# Side-chain replacements in a nanobody against a BrnT family toxin

The target was a BrnT family toxin from Deinococcus.

Target sequence: MEFNWDFANLEHIARHKVEPEEAEEAATDPDAVSQPAHRGPGGQARFAFIGATEAGRLLVVVLEPRGEKARVVTARPASTEERRRYELQE

Starting nanobody (VHH), numbered sequentially: QLQLVESGGGLVQPGGSLRLSCEASGFTFSDYSNGWYRQAPGKQRELVAFISRRGNTYYADSVKGRFTISRDNAKNTVYLQMNSLRPEDTAIYYCATGESPLALIFRRGLYWGKGTPVTVSS

This is the structural model for those sequences.
Amino acid sequence: MEFNWDFANLEHIARHKVEPEEAEEAATDPDAVSQPAHRGPGGQARFAFIGATEAGRLLVVVLEPRGEKARVVTARPASTEERRRYELQE
Amino acid sequence: QLQLVESGGGLVQPGGSLRLSCEASGFTFSDYSNGWYRQAPGKQRELVAFISRRGNTYYADSVKGRFTISRDNAKNTVYLQMNSLRPEDTAIYYCATGESPLALIFRRGLYWGKGTPVTVSS
């Protein structure tokens, strides 16, 4: 899977203390939980996942298709409720 | 030999129902994310629904509330229950398997079935 990175989204996730590699790991987690995402300002489709990094950190990652790549719109630590949903998946 | 075999397609009147089945052989469905796609004549193949290996589901807006994806691990089979069918649901329906929900949404690294045709017409 190829991801679209530039200064803007790298800086954005850095505010949440998330490295690009962590966002990619969480997004590709086979056990990721999809959840609803609002469209982008221009009507772009977006997809949200709760996923684990290789180190076990739980993140919410929001993705937007960009041609053949996935753009990380944001990535942040999962909330207590989001962690519960990931851990208790049905 | 890995195979995905779809069945259950056919001709149905608007408002009717069909249940599609996808049986896997050579691998275990429950280890993967499984999805249904459709391709109408002259259109690109689109994701309809998926179920993750832990059972999390997704539906395209156009089918939400009318279609239900499910999995029977004992039969190594994924189903798509299609209710309240409309002429615009006419398409070839394909089963696919991927390693993650992301793989299904971005259609990367998927293993595909051959498809089963569905026609919704009066």

All structures here were modeled, and every effect on binding is a prediction drawn from them rather than a measurement.

## S52F

The S52F variant ranked far worse than its parent, the starting design. In CDR2, S52 had only grazed target Q89, and with phenylalanine the nanobody could not be placed reliably. The ring may have needed more room than the site offered.

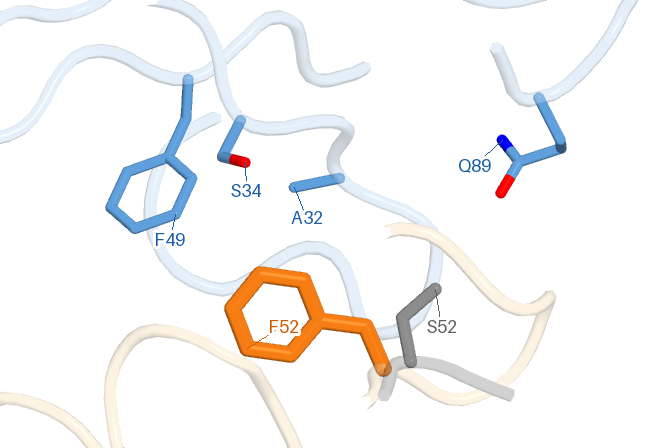
S52F near target A32, S34, F49 and Q89, with the old side chain gray, the new one orange and target residues blue. Dashes in these pictures mark polar contacts in a single prediction; a bond that most other predictions lack is treated as absent in the text.

## S100N

S100N ranked better and became the parent. In CDR3, serine had brushed target T28, D29 and P30, whereas asparagine packed against T28 and hydrogen-bonded to its backbone. The amide probably supplied the reach that the short hydroxyl side chain lacked. Binder P101 and L102 also gained contacts with target P30 and F3, respectively, although binder N56 lost a hydrogen bond to target S34.

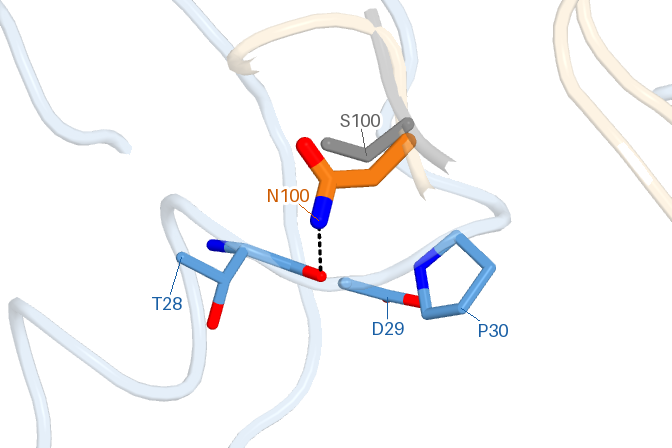
S100N beside target T28, D29 and P30.

## S52R

S52R was predicted to be strongly deleterious. Serine had scarcely met target P30, while arginine hydrogen-bonded to the backbone of target A32 and Q89 and lay against V33. Binder N56, however, lost its own contact with V33. As with phenylalanine, crowding plausibly outweighed any gain.

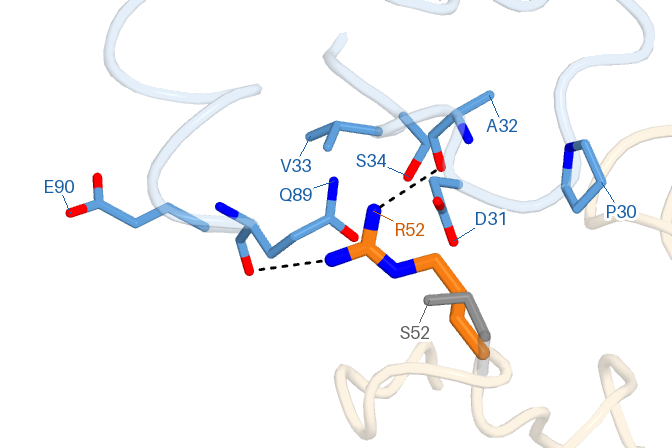
S52R with target P30, A32, V33 and Q89.

## R54H

Replacing R54 of CDR2 with histidine gave a variant inferior by the score. Histidine still packed against target D31 and Q89, but exchanged a hydrogen bond to the Q89 backbone for one to D31. A longer, positively charged arginine may better suit this acidic neighborhood.

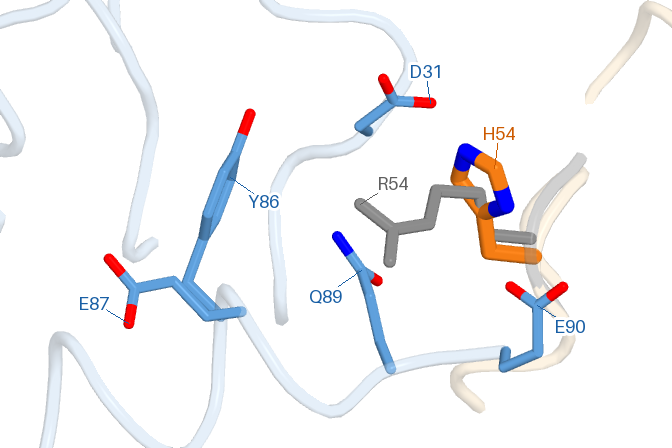
R54H among target D31, Q89 and E90.

## R53S/I105V

The R53S/I105V variant ranked far worse. In the parent, R53 of CDR2 lay against target P30 and formed a salt bridge with D31, while I105 of CDR3 contacted target F47. Shortening both left no dependable model of the complex, and their effects could not be separated.

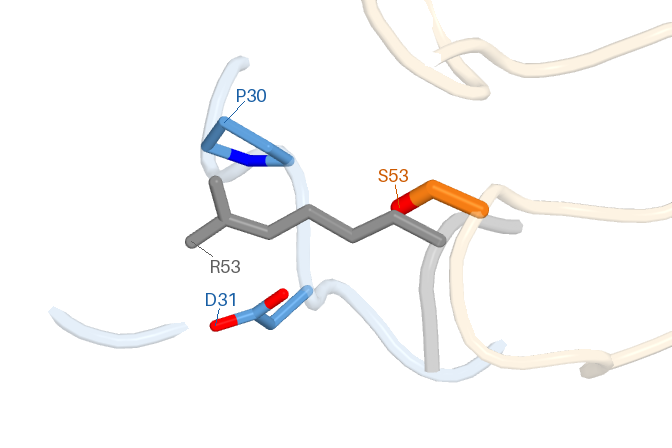
R53S beside target P30 and D31.

## S33D/N56T

Together, S33D and N56T were expected to give a much weaker binder. S33 of CDR1 had lightly touched target P30, and N56 of CDR2 had rested on target V33. The variant's binding geometry was uncertain. A new carboxylate near target D29 and D31 might be repelled, but either replacement could have been responsible.

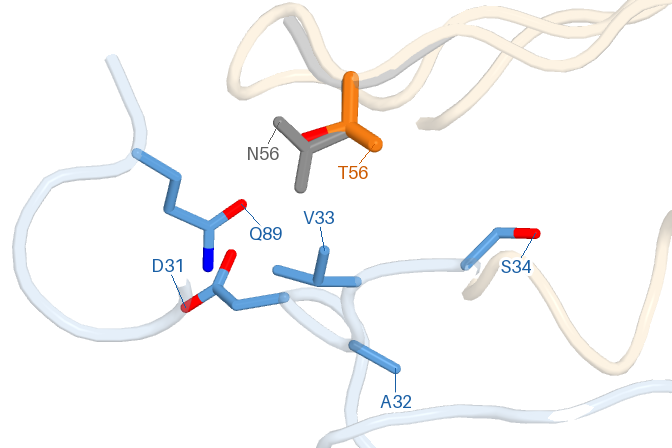
N56T, laid onto the parent's pose, near target V33 and S34.

## R53L

R53L was far inferior by the score, and no convincing bound arrangement emerged. Leucine could in principle mimic arginine's hydrocarbon stem against target P30, but cannot form its salt bridge with D31. This suggested that the charge mattered.

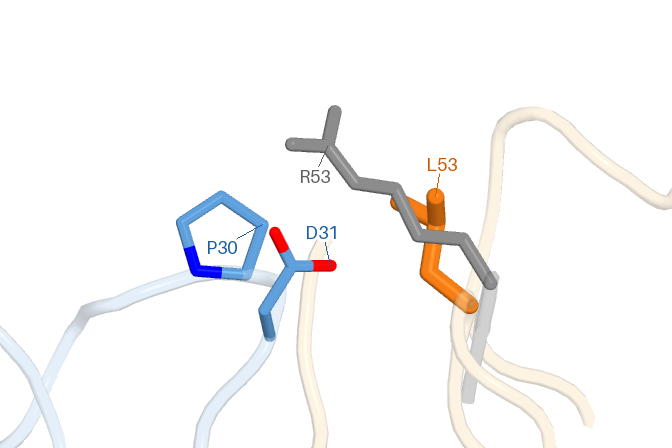
R53L with target P30 and D31.

## N100Q

N100Q ranked worse than the parent. Glutamine preserved the packing against target T28 but lost the backbone hydrogen bond, and binder L102 lost contact with target F49. Both side chains end in an amide, so the extra methylene probably put that group out of register.

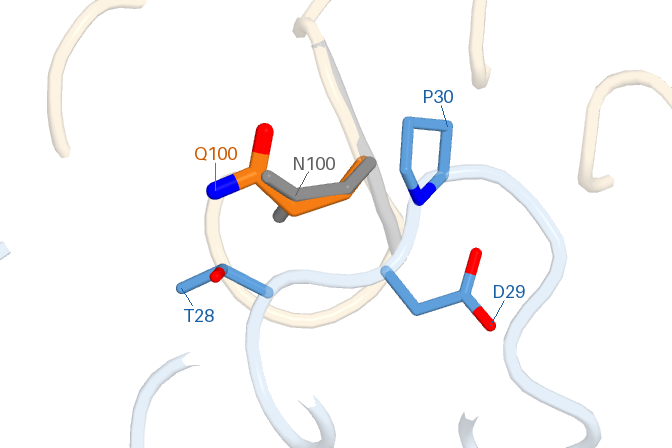
N100Q next to target T28, D29 and P30.

## P101N/L102I

The CDR3 pair P101N/L102I was predicted to be deleterious. Asparagine kept proline's contact with target F49, gave up P30 and hydrogen-bonded to the A32 backbone. Isoleucine retained target M1, F3 and L63 but traded A27 and F49 for T28. A poorer nonpolar fit was plausible, though neither replacement was tested alone.

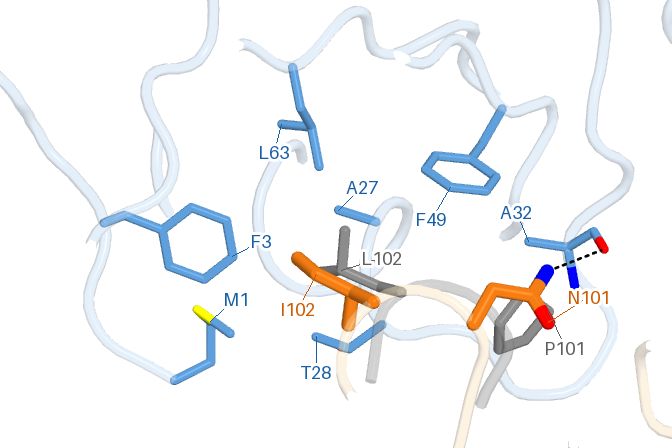
P101N/L102I amid target M1, F3, A27, T28, A32, F49 and L63.

## N56S

With N56S, the nanobody was expected to be a weaker binder. Serine maintained the contact with target V33 and added a hydrogen bond to the S34 backbone. Elsewhere, packing was both gained and lost, so the contacts did not clearly explain the decline.

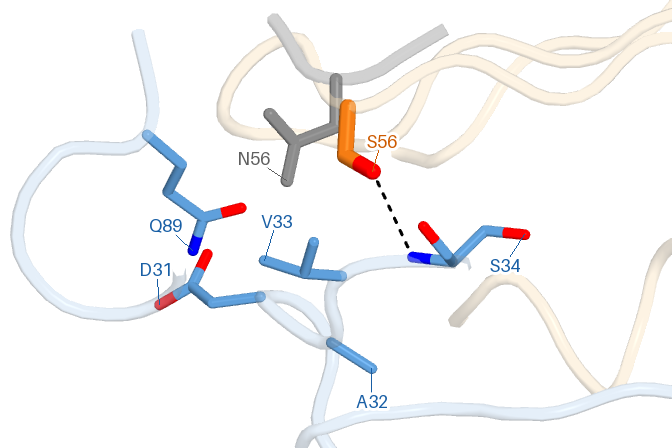
N56S alongside target V33 and S34.

## R54H/L102I

Combining R54H with L102I gave a variant that ranked worse. Histidine again bonded to target D31 instead of the Q89 backbone, and isoleucine again lost target F49 while gaining T28. Because R54H was unfavorable alone, the contribution of L102I remained unclear.

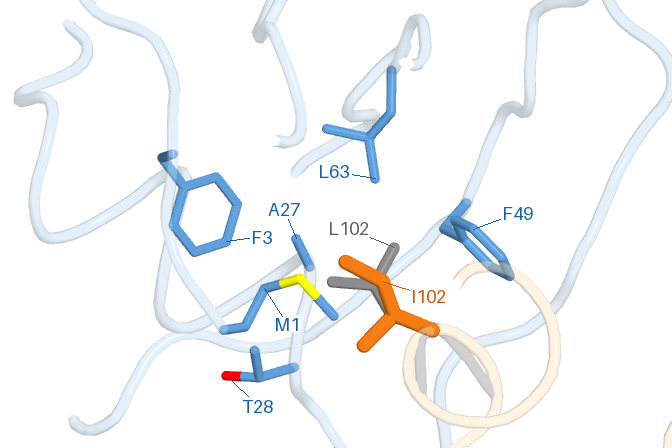
L102I among target M1, F3, A27, T28, F49 and L63.

## G55R

G55R was superior by the score and was carried forward. Glycine at this CDR2 position had made no persistent contact, whereas arginine packed against target E90 and formed a salt bridge with it. The benefit probably came from adding a charge pair without disturbing existing contacts.

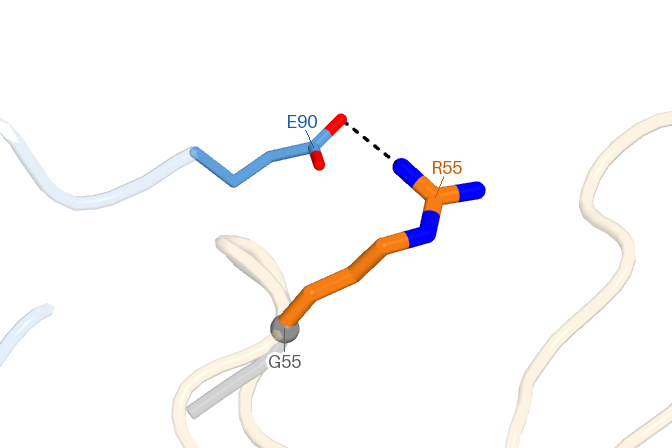
G55R with target E90.

## S33Y/R54G

The S33Y/R54G variant ranked far worse than the new parent. Tyrosine turned a glancing contact with target P30 into packing and hydrogen-bonded to the P30 and A32 backbone. Glycine, however, surrendered arginine's hold on target D31 and Q89 and only skimmed E90. Binder N100 and P101 also lost target T28 and P30, respectively. These losses probably outweighed the new bonds, with each replacement's share unresolved.

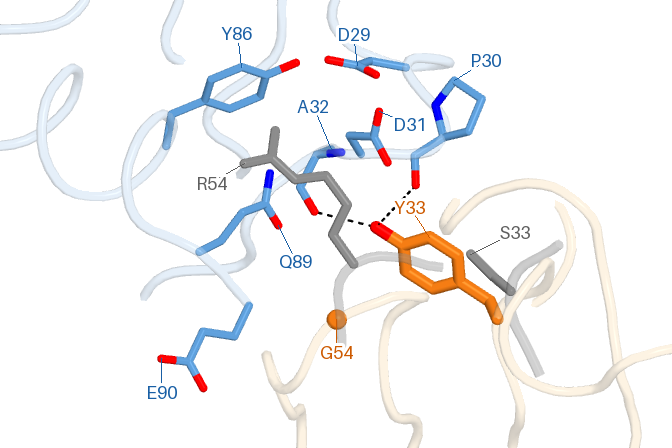
S33Y/R54G near target P30, D31, A32, Q89 and E90.

## R108S

R108S, in CDR3, was predicted to be beneficial and entered the parent. Serine stayed against target M1 but gave up a salt bridge and a backbone hydrogen bond with E68, while binder F106 gained contact with target K69. The contacts did not readily explain the gain, although exposed salt bridges often contribute little because water competes for both charges.

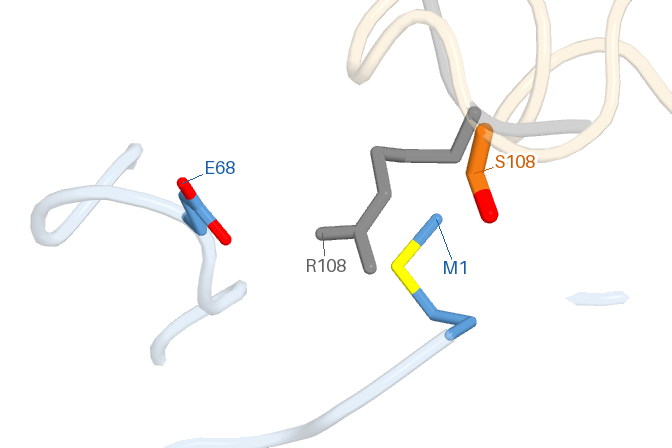
R108S beside target M1 and E68.

## R53T

A much weaker binder was expected from R53T. Threonine offered target D31 a hydrogen bond in place of the salt bridge and no longer lay against P30. Consistent with the serine and leucine variants, the position appeared to need both length and positive charge.

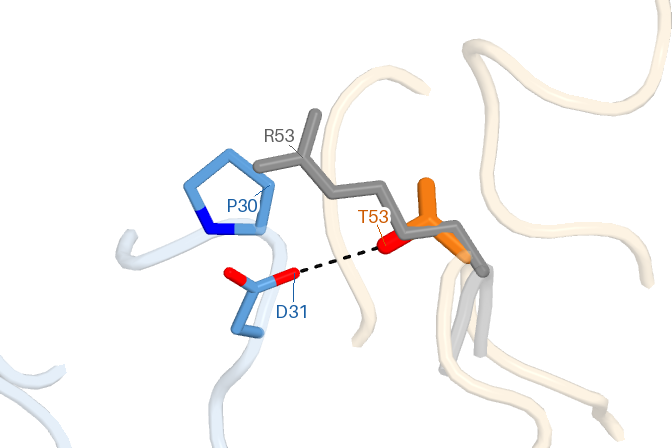
R53T next to target P30 and D31.

## N34M/F106L

N34M/F106L ranked better, and both replacements were kept. Binder position 34, in CDR1, had no lasting target contact before or after. In CDR3, leucine preserved phenylalanine's contacts with target M1, P65, K69 and A70, exchanging E64 for E68. An aromatic ring thus seemed dispensable, but the gain could have arisen from leucine's fit or from methionine acting within the nanobody.

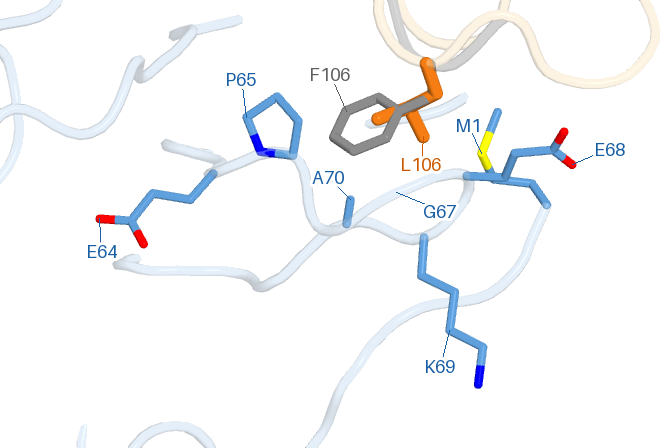
F106L among target M1, E64, P65, E68, K69 and A70.

## Y58G

Y58G was predicted to be highly deleterious. This CDR2 tyrosine had rested against F47 on a target strand, and glycine put nothing in its place. Lost aromatic packing was the likely cause, perhaps compounded by a more flexible backbone.

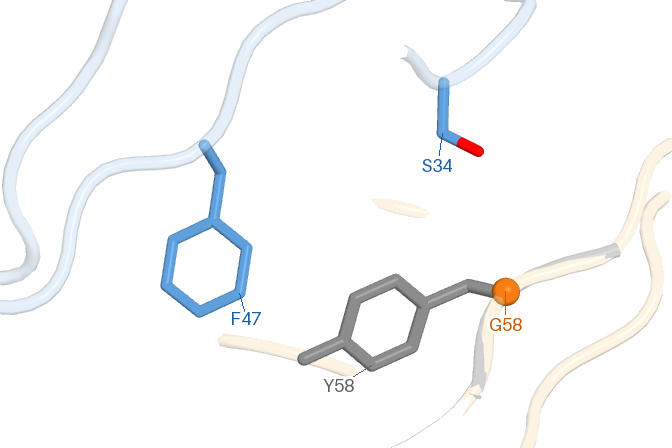
Y58G with target S34 and F47.

## P101I

By the score, P101I was far inferior. Isoleucine kept target F49 but shifted from P30 to A32. Binder N56 and T57 lost hydrogen bonds to target S34, and binder L106 lost target E68. As the earlier variant containing P101N also declined, proline's compact, rigid ring may have helped seat the loops.

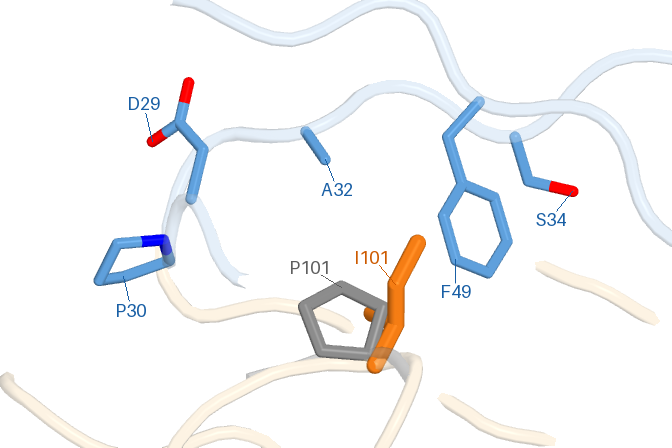
P101I near target P30, A32, S34 and F49.

## N56L

N56L ranked far worse. In this parent, asparagine packed against target V33 and hydrogen-bonded to both the backbone and side chain of S34. Leucine touched both residues without those bonds, and the backbone of binder T57 lost its bond to S34. Alongside the serine and threonine variants, this suggested a preference for the amide's particular reach and polarity.

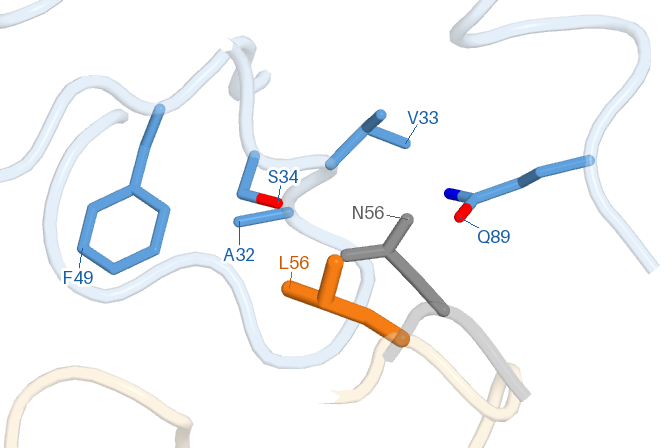
N56L beside target V33 and S34.

## What the target favors

The best design carried N34M/G55R/S100N/F106L/R108S. It ranked far better than the start, and its interface was modeled with confidence.

Final sequence: QLQLVESGGGLVQPGGSLRLSCEASGFTFSDYSMGWYRQAPGKQRELVAFISRRRNTYYADSVKGRFTISRDNAKNTVYLQMNSLRPEDTAIYYCATGENPLALILRSGLYWGKGTPVTVSS

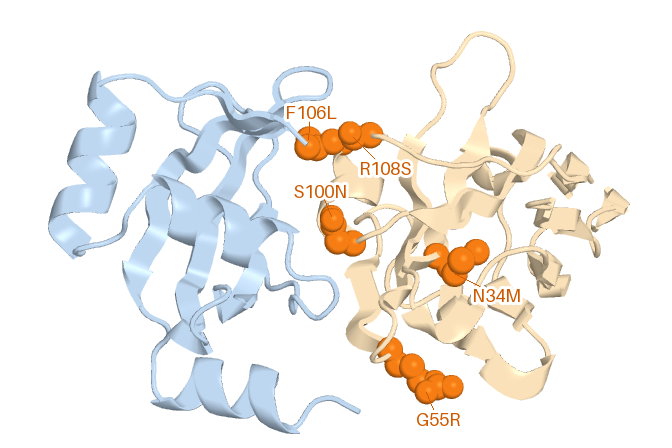
The final complex, with the target pale blue, the binder pale orange and side chains differing from the start as orange spheres.

In CDR2, the predictions favor long, positive side chains at binder positions 53 and 54, facing target D31. Arginine is also preferred over glycine at 55, although its bridge to target E90 was not among the final contacts. Asparagine suits binder positions 56 and 100, where it can hydrogen-bond to target S34 and T28, respectively.

Around these polar contacts, the models favor nonpolar packing: binder Y58, P101 and I105 over the target's F47 and F49 patch, binder L102 against target M1, F3, A27, F49 and L63, and binder L106 beside target P65 and A70. Serine suffices at binder position 108, and the separate worth of binder M34 is unknown.

The predictions discourage bulk at binder position 52, loss of charge at 53 or 54, removal of the ring at 58 or 101, and changes in length or polarity at 56 or 100. They generally favor additions that leave these core contacts intact over new bonds made at their expense.